How does a small helical protein grip a surface made largely of loops? The site on ResA, a thiol-disulfide oxidoreductase from Planctomycetes bacterium Poly30, mixes exposed backbone with tryptophan, proline and small polar side chains, so a binder has both greasy and hydrogen-bonding groups to accommodate.

The target sequence is MLPAAGRTVLVDTRGKSHDINATLASGKQVAFVFWQPWCTSCKAEAPVASQAATRFSSELEVIGVVSGPEGSVDEDAMKEALFSWGMTYPSIRDTSMELTNGLGIEGAPTIVIVNPDGSIAYNAHVAPEEWGHRTTQ

The starting binder, 80 residues long, is GPFSPEERERLEELGDRLYEVFGVKLPFNPEIALSVQLFILRSVEFNIELIKDPDARRQLRKIIRELIRMVEAARAAEAQ

Co-folded model of the target and the binder:
Amino acid sequence: MLPAAGRTVLVDTRGKSHDINATLASGKQVAFVFWQPWCTSCKAEAPVASQAATRFSSELEVIGVVSGPEGSVDEDAMKEALFSWGMTYPSIRDTSMELTNGLGIEGAPTIVIVNPDGSIAYNAHVAPEEWGHRTTQ
Amino acid sequence: GPFSPEERERLEELGDRLYEVFGVKLPFNPEIALSVQLFILRSVEFNIELIKDPDARRQLRKIIRELIRMVEAARAAEAQ
Repeated sequence: MLPAAGRTVLVDTRGKSHDINATLASGKQVAFVFWQPWCTSCKAEAPVASQAATRFSSELEVIGVVSGPEGSVDEDAMKEALFSWGMTYPSIRDTSMELTNGLGIEGAPTIVIVNPDGSIAYNAHVAPEEWGHRTTQ
Repeated sequence: GPFSPEERERLEELGDRLYEVFGVKLPFNPEIALSVQLFILRSVEFNIELIKDPDARRQLRKIIRELIRMVEAARAAEAQ
């Protein structure tokens, strides 16, 4: 289940607010994409997550998460990654580690997808083969 | 301090090796919790396992595992 630290308004690196509870209440999933500016495998996943954020925008909101208190992340490197990796989704700084720890994230990359009811649909180090809601035939 | 002078020197040496490859700065700053350092080191460990050159992967794996072991021991000592 999504912890209290994720059931709130999250403020991204540009100062924009993202009301996670409102997103889930609207019937959308939320994907948290955990990354670090030095992480080459995270960089490789960014285009995949960006394409999913665009393709499934009616069903899914994607939010990047850079975990760590001030001083644990090279801020200039993070700004460079935000500029150059082509991420079409916003990122937040989890400086308290409360979201990261509450989801049990031990390292980047990790992708966690949360269902509208707060249950965890996906948790792995690589992008899922299928994004969004399960397909129906 | 959770580390002896010899351990601090070893941590710095290993950290310099990781910085050369990944750009991960491991600050020995008392305001940065050992649990946060473990999060970063485990992230680095995962990225090392994706390296295709087996000699590079093996050498970096030794480095990261030594760092993790030292930080885990220090964290266990704090939790005591």

Every structure and binding outcome here comes from prediction, and none has been measured. Each variant is built on and compared with the reference, the best design so far.

We begin in the binder's second helix, with asparagine in place of Phe39 and leucine in place of Ser43. Phe39 lies against the target's Ser67, Met97, Thr100, Ile105, Glu106 and Gly107. Ser43 touches the target's Trp38, Gly107 and Ala108, hydrogen bonding to the Ala108 backbone. Does the binder become less sticky?

Yes, it is predicted to be much less sticky, and no reliable complex emerges. Losing either a broad aromatic contact or a hydrogen bond could be responsible.

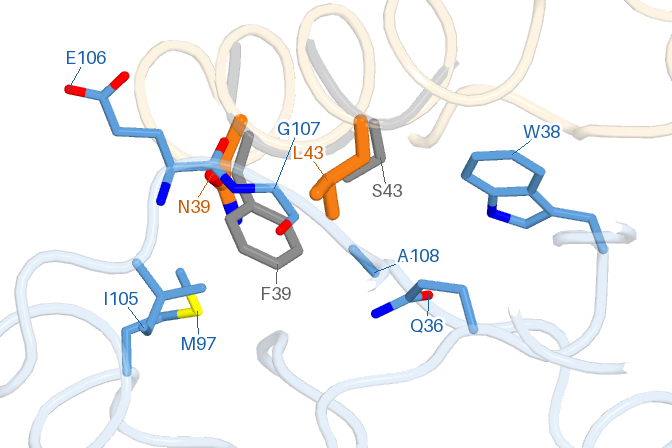
Asn39 and Leu43, laid onto the reference pose near target Trp38, Met97 and Ala108, with old side chains gray, new ones orange and target residues blue. Dashes in these pictures mark polar contacts in a single prediction; a bond that most other predictions lack is treated as absent in the text.

Now put proline in place of Ile40, a second-helix residue that only grazes the target's Trp38 and Ser72. Does this tighten or loosen the modelled complex?

It loosens it greatly, leaving no dependable binding arrangement. Proline lacks the amide hydrogen needed within a helix, so the likely cause is distortion of the binder itself.

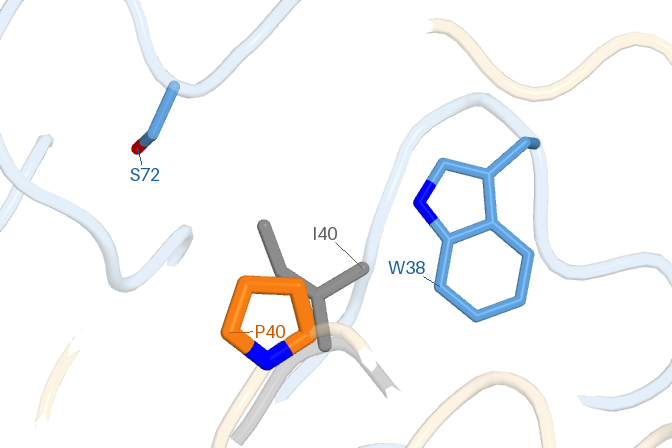
Proline in place of Ile40, with target Trp38 and Ser72.

On the same helix, try threonine in place of Val36 and arginine in place of Asn47. Val36 rests on the target's Pro69, while Asn47 touches the target's Trp38 and hydrogen bonds to Ser41, including its backbone. Is affinity left intact?

No, predicted affinity drops sharply, and the binder's placement becomes uncertain. Arginine may be too long for those bonds, or threonine too polar beside proline; this variant cannot say which.

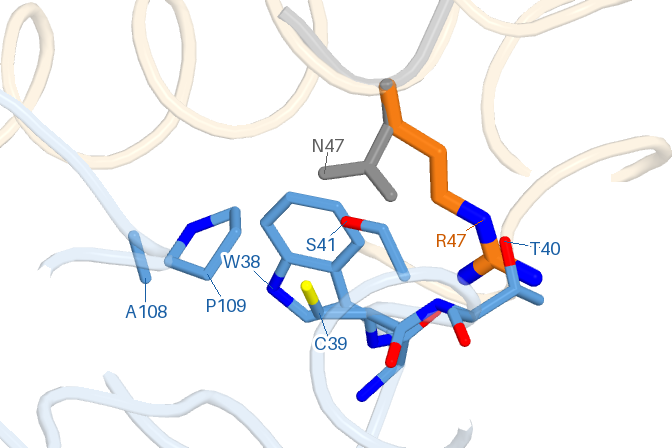
Arginine in place of Asn47, laid onto the reference pose near target Trp38 and Ser41.

Take leucine in place of Phe46, which meets the target's Pro109 and His125, and valine in place of Ile64, a third-helix residue with no lasting target contact. Is binding preserved?

Preserved and improved, the prediction says. Leu46 keeps both partners and adds the target's Gly107, perhaps because a branched side chain settles in better than a flat ring. Val64 stays out of contact, though it could act through the fold. Both mutations enter the reference.

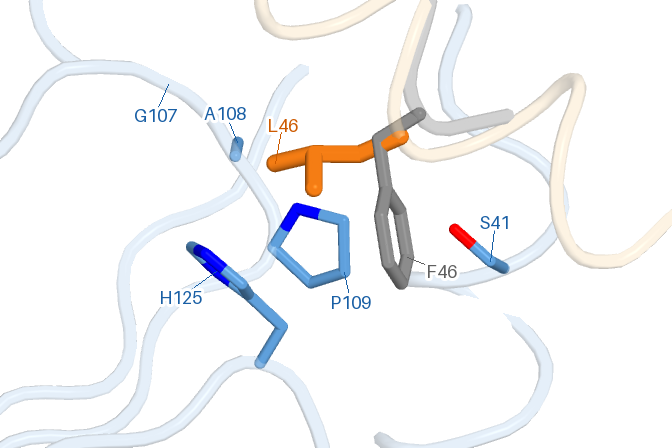
Leucine in place of Phe46, with target Gly107, Pro109 and His125.

Consider tryptophan in place of Asn47 and glutamine in place of Leu50. In this reference, Asn47 touches the target's Trp38 and Cys39 and bonds to Ser41, which Leu50 also leans on. Is binding stronger or weaker?

Far weaker, as modelled. Trp47 touches the target's Trp38 and Thr40 and bonds to Thr40, while Gln50 bonds to Ser41. The binder's Ile32 also loses target Ser72. The new bonds apparently cannot replace those the amide at 47 made.

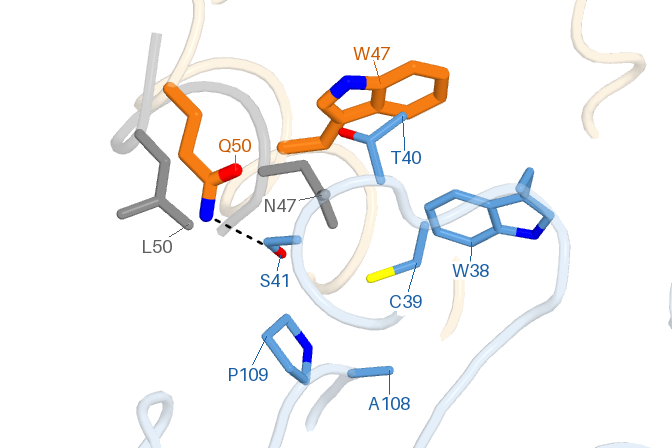
Trp47 and Gln50 in place of Asn47 and Leu50, with target Trp38, Thr40 and Ser41.

Next comes histidine in place of Arg42, which brushes the target's Glu106, with tryptophan in place of Val44, which sits against the target's Trp38. What does this do to the strength of the complex?

It weakens the computed complex. Both new residues keep the same partners, so the contacts offer no explanation. The larger ring may crowd its neighbours, or a loose charge attraction to Glu106 may be lost.

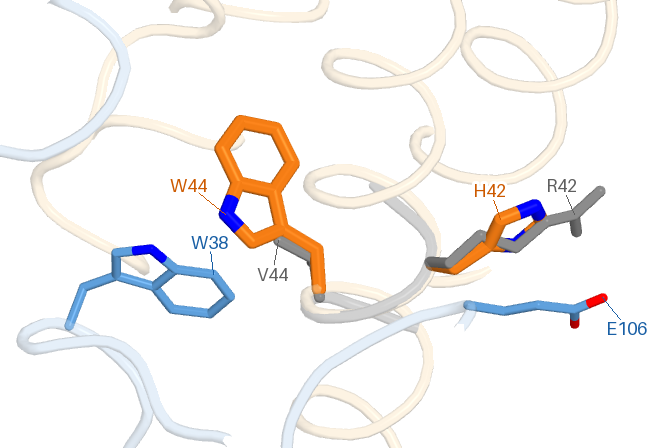
Trp44 and His42 in place of Val44 and Arg42, with target Trp38 and Glu106.

Suppose we put asparagine in place of Ile32, a loop residue touching the target's Ser72, and histidine in place of Val36, over the target's Pro69. Does the binder become less sticky?

Yes, it is expected to be less sticky. Asn32 hardly reaches Ser72, although His36 touches both Pro69 and Ser72. The binder's Phe39 also gains target Gln36, and its Arg42 gains target Glu106. Extra contacts need not mean a better fit, and this loop may prefer compact nonpolar partners.

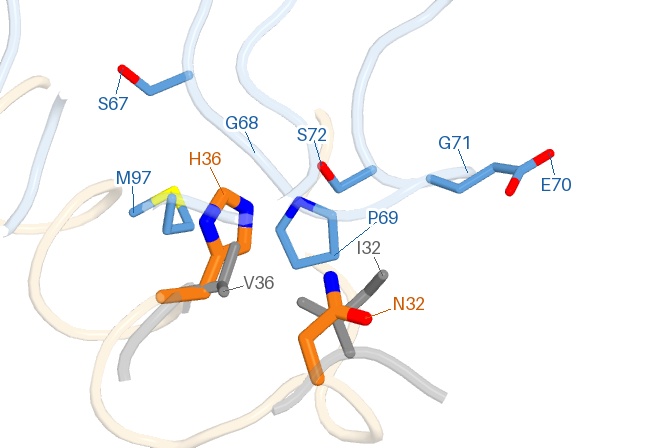
His36 and Asn32 in place of Val36 and Ile32, with target Pro69, Gly71 and Ser72.

Another variant has leucine in place of Val24, asparagine in place of Leu26, histidine in place of Ile32 and valine in place of Phe39. Binder loop residue Val24 touches the target's Trp38, Leu26 and Ile32 touch its Ser72, and Phe39 covers the patch around its Met97. Does the modelled complex tighten or loosen?

It loosens greatly. Leu24 keeps Trp38 and His32 touches Pro69 and Ser72, but Asn26 loses steady contact and Val39 retains only Met97. That shrunken footprint is a plausible cause, though the other mutations may contribute.

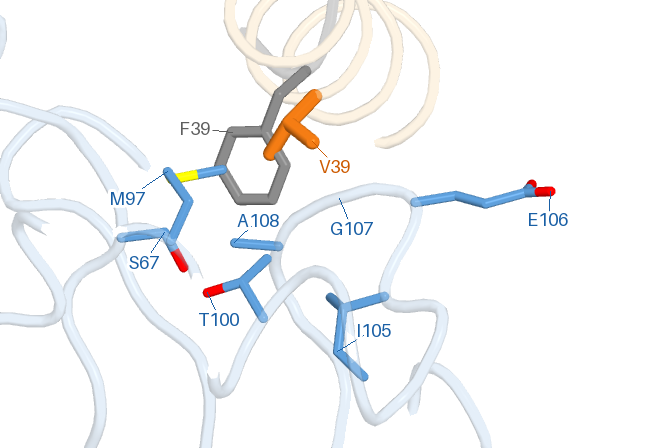
Valine in place of Phe39, with target Ser67, Met97, Thr100 and Gly107.

Now combine isoleucine in place of Leu26, methionine in place of Ile40, leucine in place of Ser43 and alanine in place of Val44. Leu26 meets the target's Ser72. The other three border the target's Trp38, Ile40 only lightly, and Ser43 also bonds to target Ala108. Does affinity stay intact?

No, predicted affinity falls steeply, with no trustworthy placement. Leucine at 43, which cannot make serine's bond, is again a suspect, but again it has company.

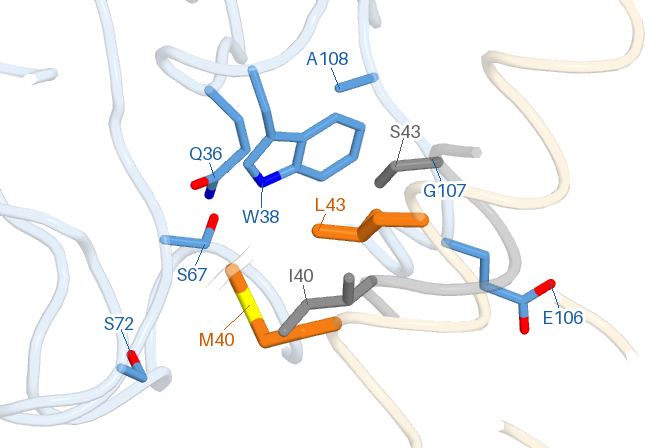
Leu43 and Met40 in place of Ser43 and Ile40, with target Trp38 and Ala108.

Try just tyrosine in place of Ser43, which nestles against the target's Trp38 and Ala108 and bonds to the latter's backbone. Is binding preserved?

No, it is heavily reduced in the prediction, which finds no convincing complex. Tyrosine has a hydroxyl too, but at the far end of a large ring. Together with the leucine variants, this suggests there is room only for a small side chain.

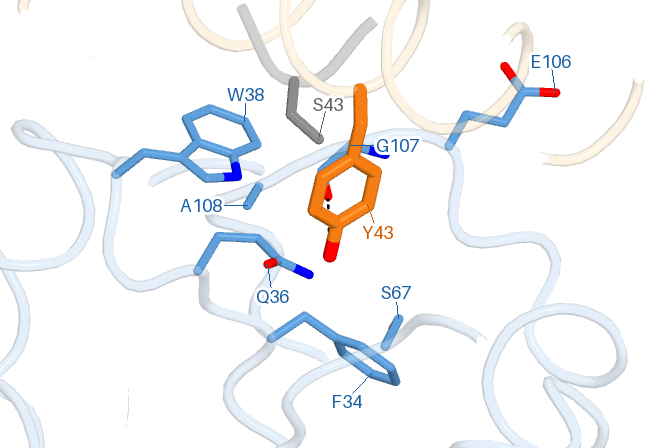
Tyrosine in place of Ser43, with target Trp38, Gly107 and Ala108.

Take valine in place of Phe39 on its own. The ring spans the target's Ser67, Met97, Thr100, Glu106 and Gly107. Which word fits the binding, stronger or weaker?

Much weaker, by prediction, and the binder finds no settled position. Being hydrophobic is evidently not enough: valine, like asparagine, is probably too small to cover this patch.

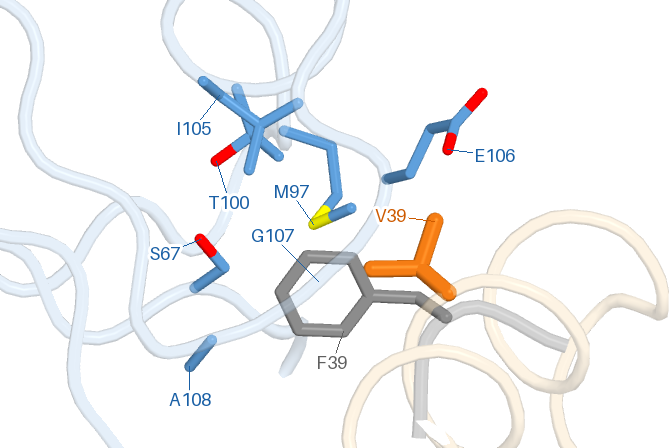
Valine in place of Phe39, with target Met97, Thr100, Glu106 and Gly107.

Now put alanine in place of Val36, the helix residue resting on the target's Pro69. What happens to the strength of the complex?

The modelled complex is strengthened. Ala36 still touches Pro69, and the binder's Ile32 shifts from target Ser72 to Pro69. A lone methyl group may let the surfaces sit closer than valine, threonine or histidine allows, and alanine also suits a helix. Ala36 joins the reference.

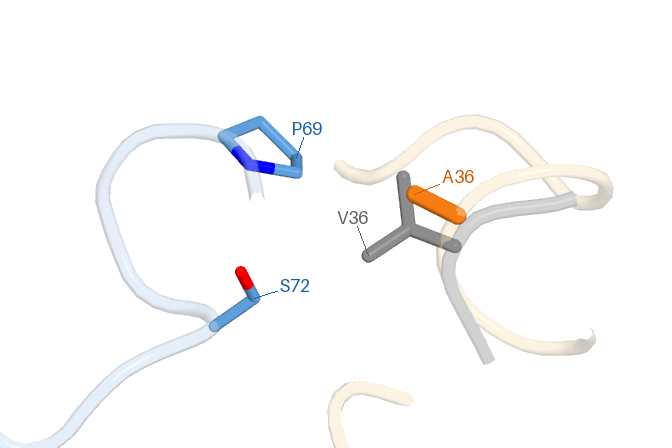
Alanine in place of Val36, with target Pro69 and Ser72.

Consider arginine in place of Phe22, alanine in place of Val24, valine in place of Ile32 and glutamate in place of Gln59. Phe22, in the first helix, and Val24 both touch the target's Trp38. Ile32 touches its Pro69, and third-helix Gln59 has no regular partner. Does the binder become less sticky?

Yes, far less in the model. Arg22 merely skims target Thr40, and Ala24 and Glu59 make no steady contact. Val32 meets target Gly71 and Ser72, and the binder's Phe39 gains target Gln36. Removing nonpolar cover from Trp38 seems the likeliest cost.

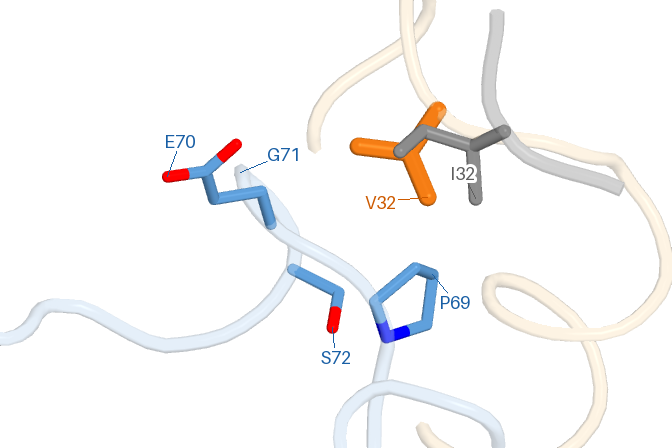
Valine in place of Ile32, with target Pro69, Gly71 and Ser72.

Try alanine in place of Val44 and glutamine in place of Asn47. Both original residues touch the target's Trp38, and Asn47 bonds to its Ser41. Does the modelled complex tighten or loosen?

It loosens. Gln47 keeps those interactions, touches target Cys39 and adds a bond to the target's Thr40 backbone, but Ala44 scarcely reaches Trp38. Elsewhere, binder Ile32 regains target Ser72 and binder Leu46 loses target Gly107. Thinner packing on the tryptophan may outweigh the added bond.

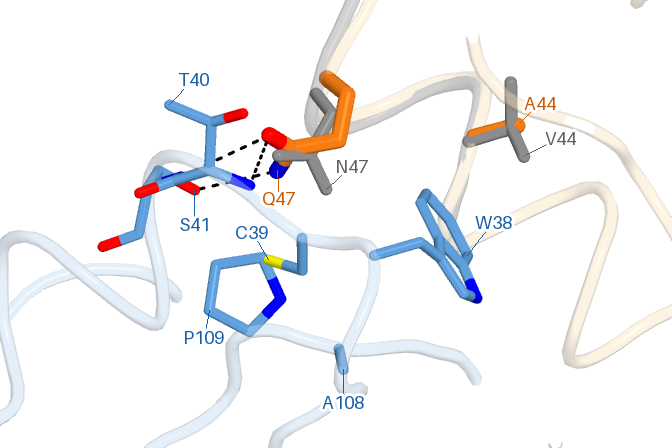
Gln47 and Ala44 in place of Asn47 and Val44, with target Trp38, Thr40 and Ser41.

Now take tyrosine in place of Phe3, valine in place of Ile32, alanine in place of Ser35 and glutamine in place of Asn47. Phe3, near the chain's start, and second-helix Ser35 make no steady target contact. Ile32 touches the target's Pro69, and Asn47 holds its Trp38 and Ser41. Is affinity left intact?

Predicted affinity actually increases. Gln47 keeps Trp38 and the Ser41 bonds, Val32 moves to target Gly71, and Tyr3 and Ala35 remain out of contact. Binder Phe22 loses target Trp38, and binder Leu46 loses target Gly107 and Ala108, so contacts do not explain the gain. All four mutations are carried forward, with none singled out. Val32 and Gln47 are tolerated here, which points to their companions in the two preceding variants.

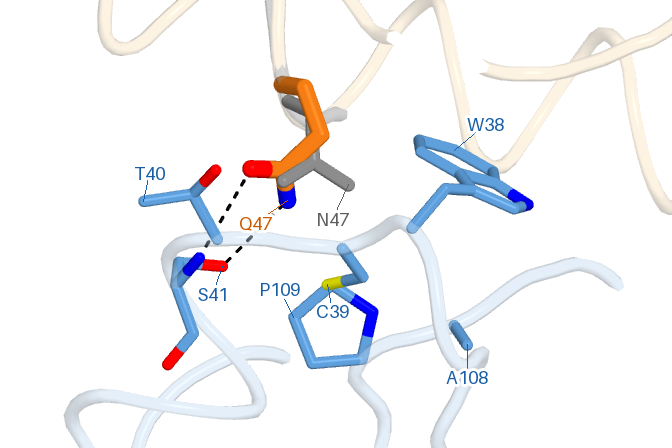
Glutamine in place of Asn47, with target Trp38 and Ser41.

Consider proline in place of Asn29, a loop residue that grazes the target's Gly71, and isoleucine in place of Ala56, a third-helix residue without steady target contact. Is binding preserved?

No, computed binding is reduced. Pro29 still only grazes Gly71, and Ile56 stays out of contact. The binder's Phe28 and Val32 pick up target Ser72 while its Pro27 loses it, hinting that proline reshapes the loop, though Ile56 could also disturb the fold.

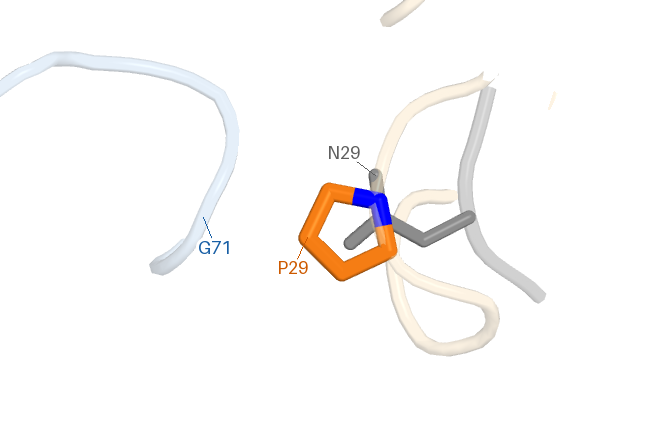
Proline in place of Asn29, with target Gly71.

The best design overall therefore carries Tyr3, Val32, Ala35, Ala36, Leu46, Gln47 and Val64. It is predicted to bind far better than the start, with a confidently modelled interface.

Its sequence is GPYSPEERERLEELGDRLYEVFGVKLPFNPEVALAAQLFILRSVELQIELIKDPDARRQLRKIVRELIRMVEAARAAEAQ

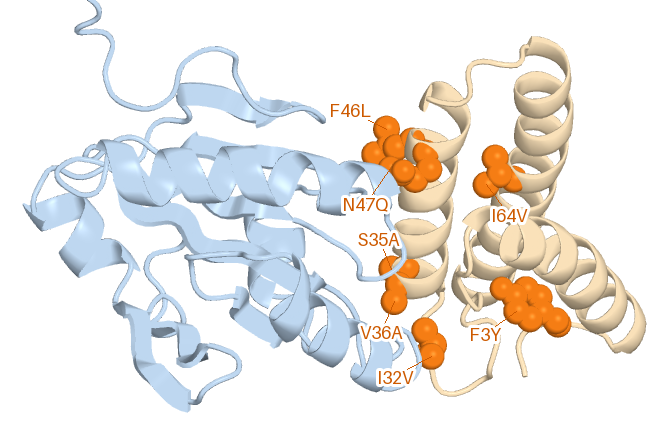
The whole final complex, with the target pale blue, the binder pale orange and side chains that differ from the start as orange spheres.

So what does this target want? The predictions favor an intact second helix carrying a large aromatic at binder position 39, across the target's Met97 patch, and a small serine at 43, bonded to the target's Ala108 backbone. At 47 they favor an amide, asparagine or glutamine, that bonds to target Ser41. Around these belong modest nonpolar side chains: alanine at 36 on target Pro69, leucine at 46 by target Pro109 and His125, and valines at 24 and 44 against target Trp38. The binder's Pro27 and Val32 meet the target's Ser72 and Gly71.

The clearest things to avoid, each shown by a single mutation, are shrinking Phe39, putting bulk at 43 and placing proline at 40. Less certainly, because those mutations came in groups, the predictions also disfavor arginine or tryptophan at 47, polar residues at 32 and 36, and thinning the nonpolar cover on the target's Trp38.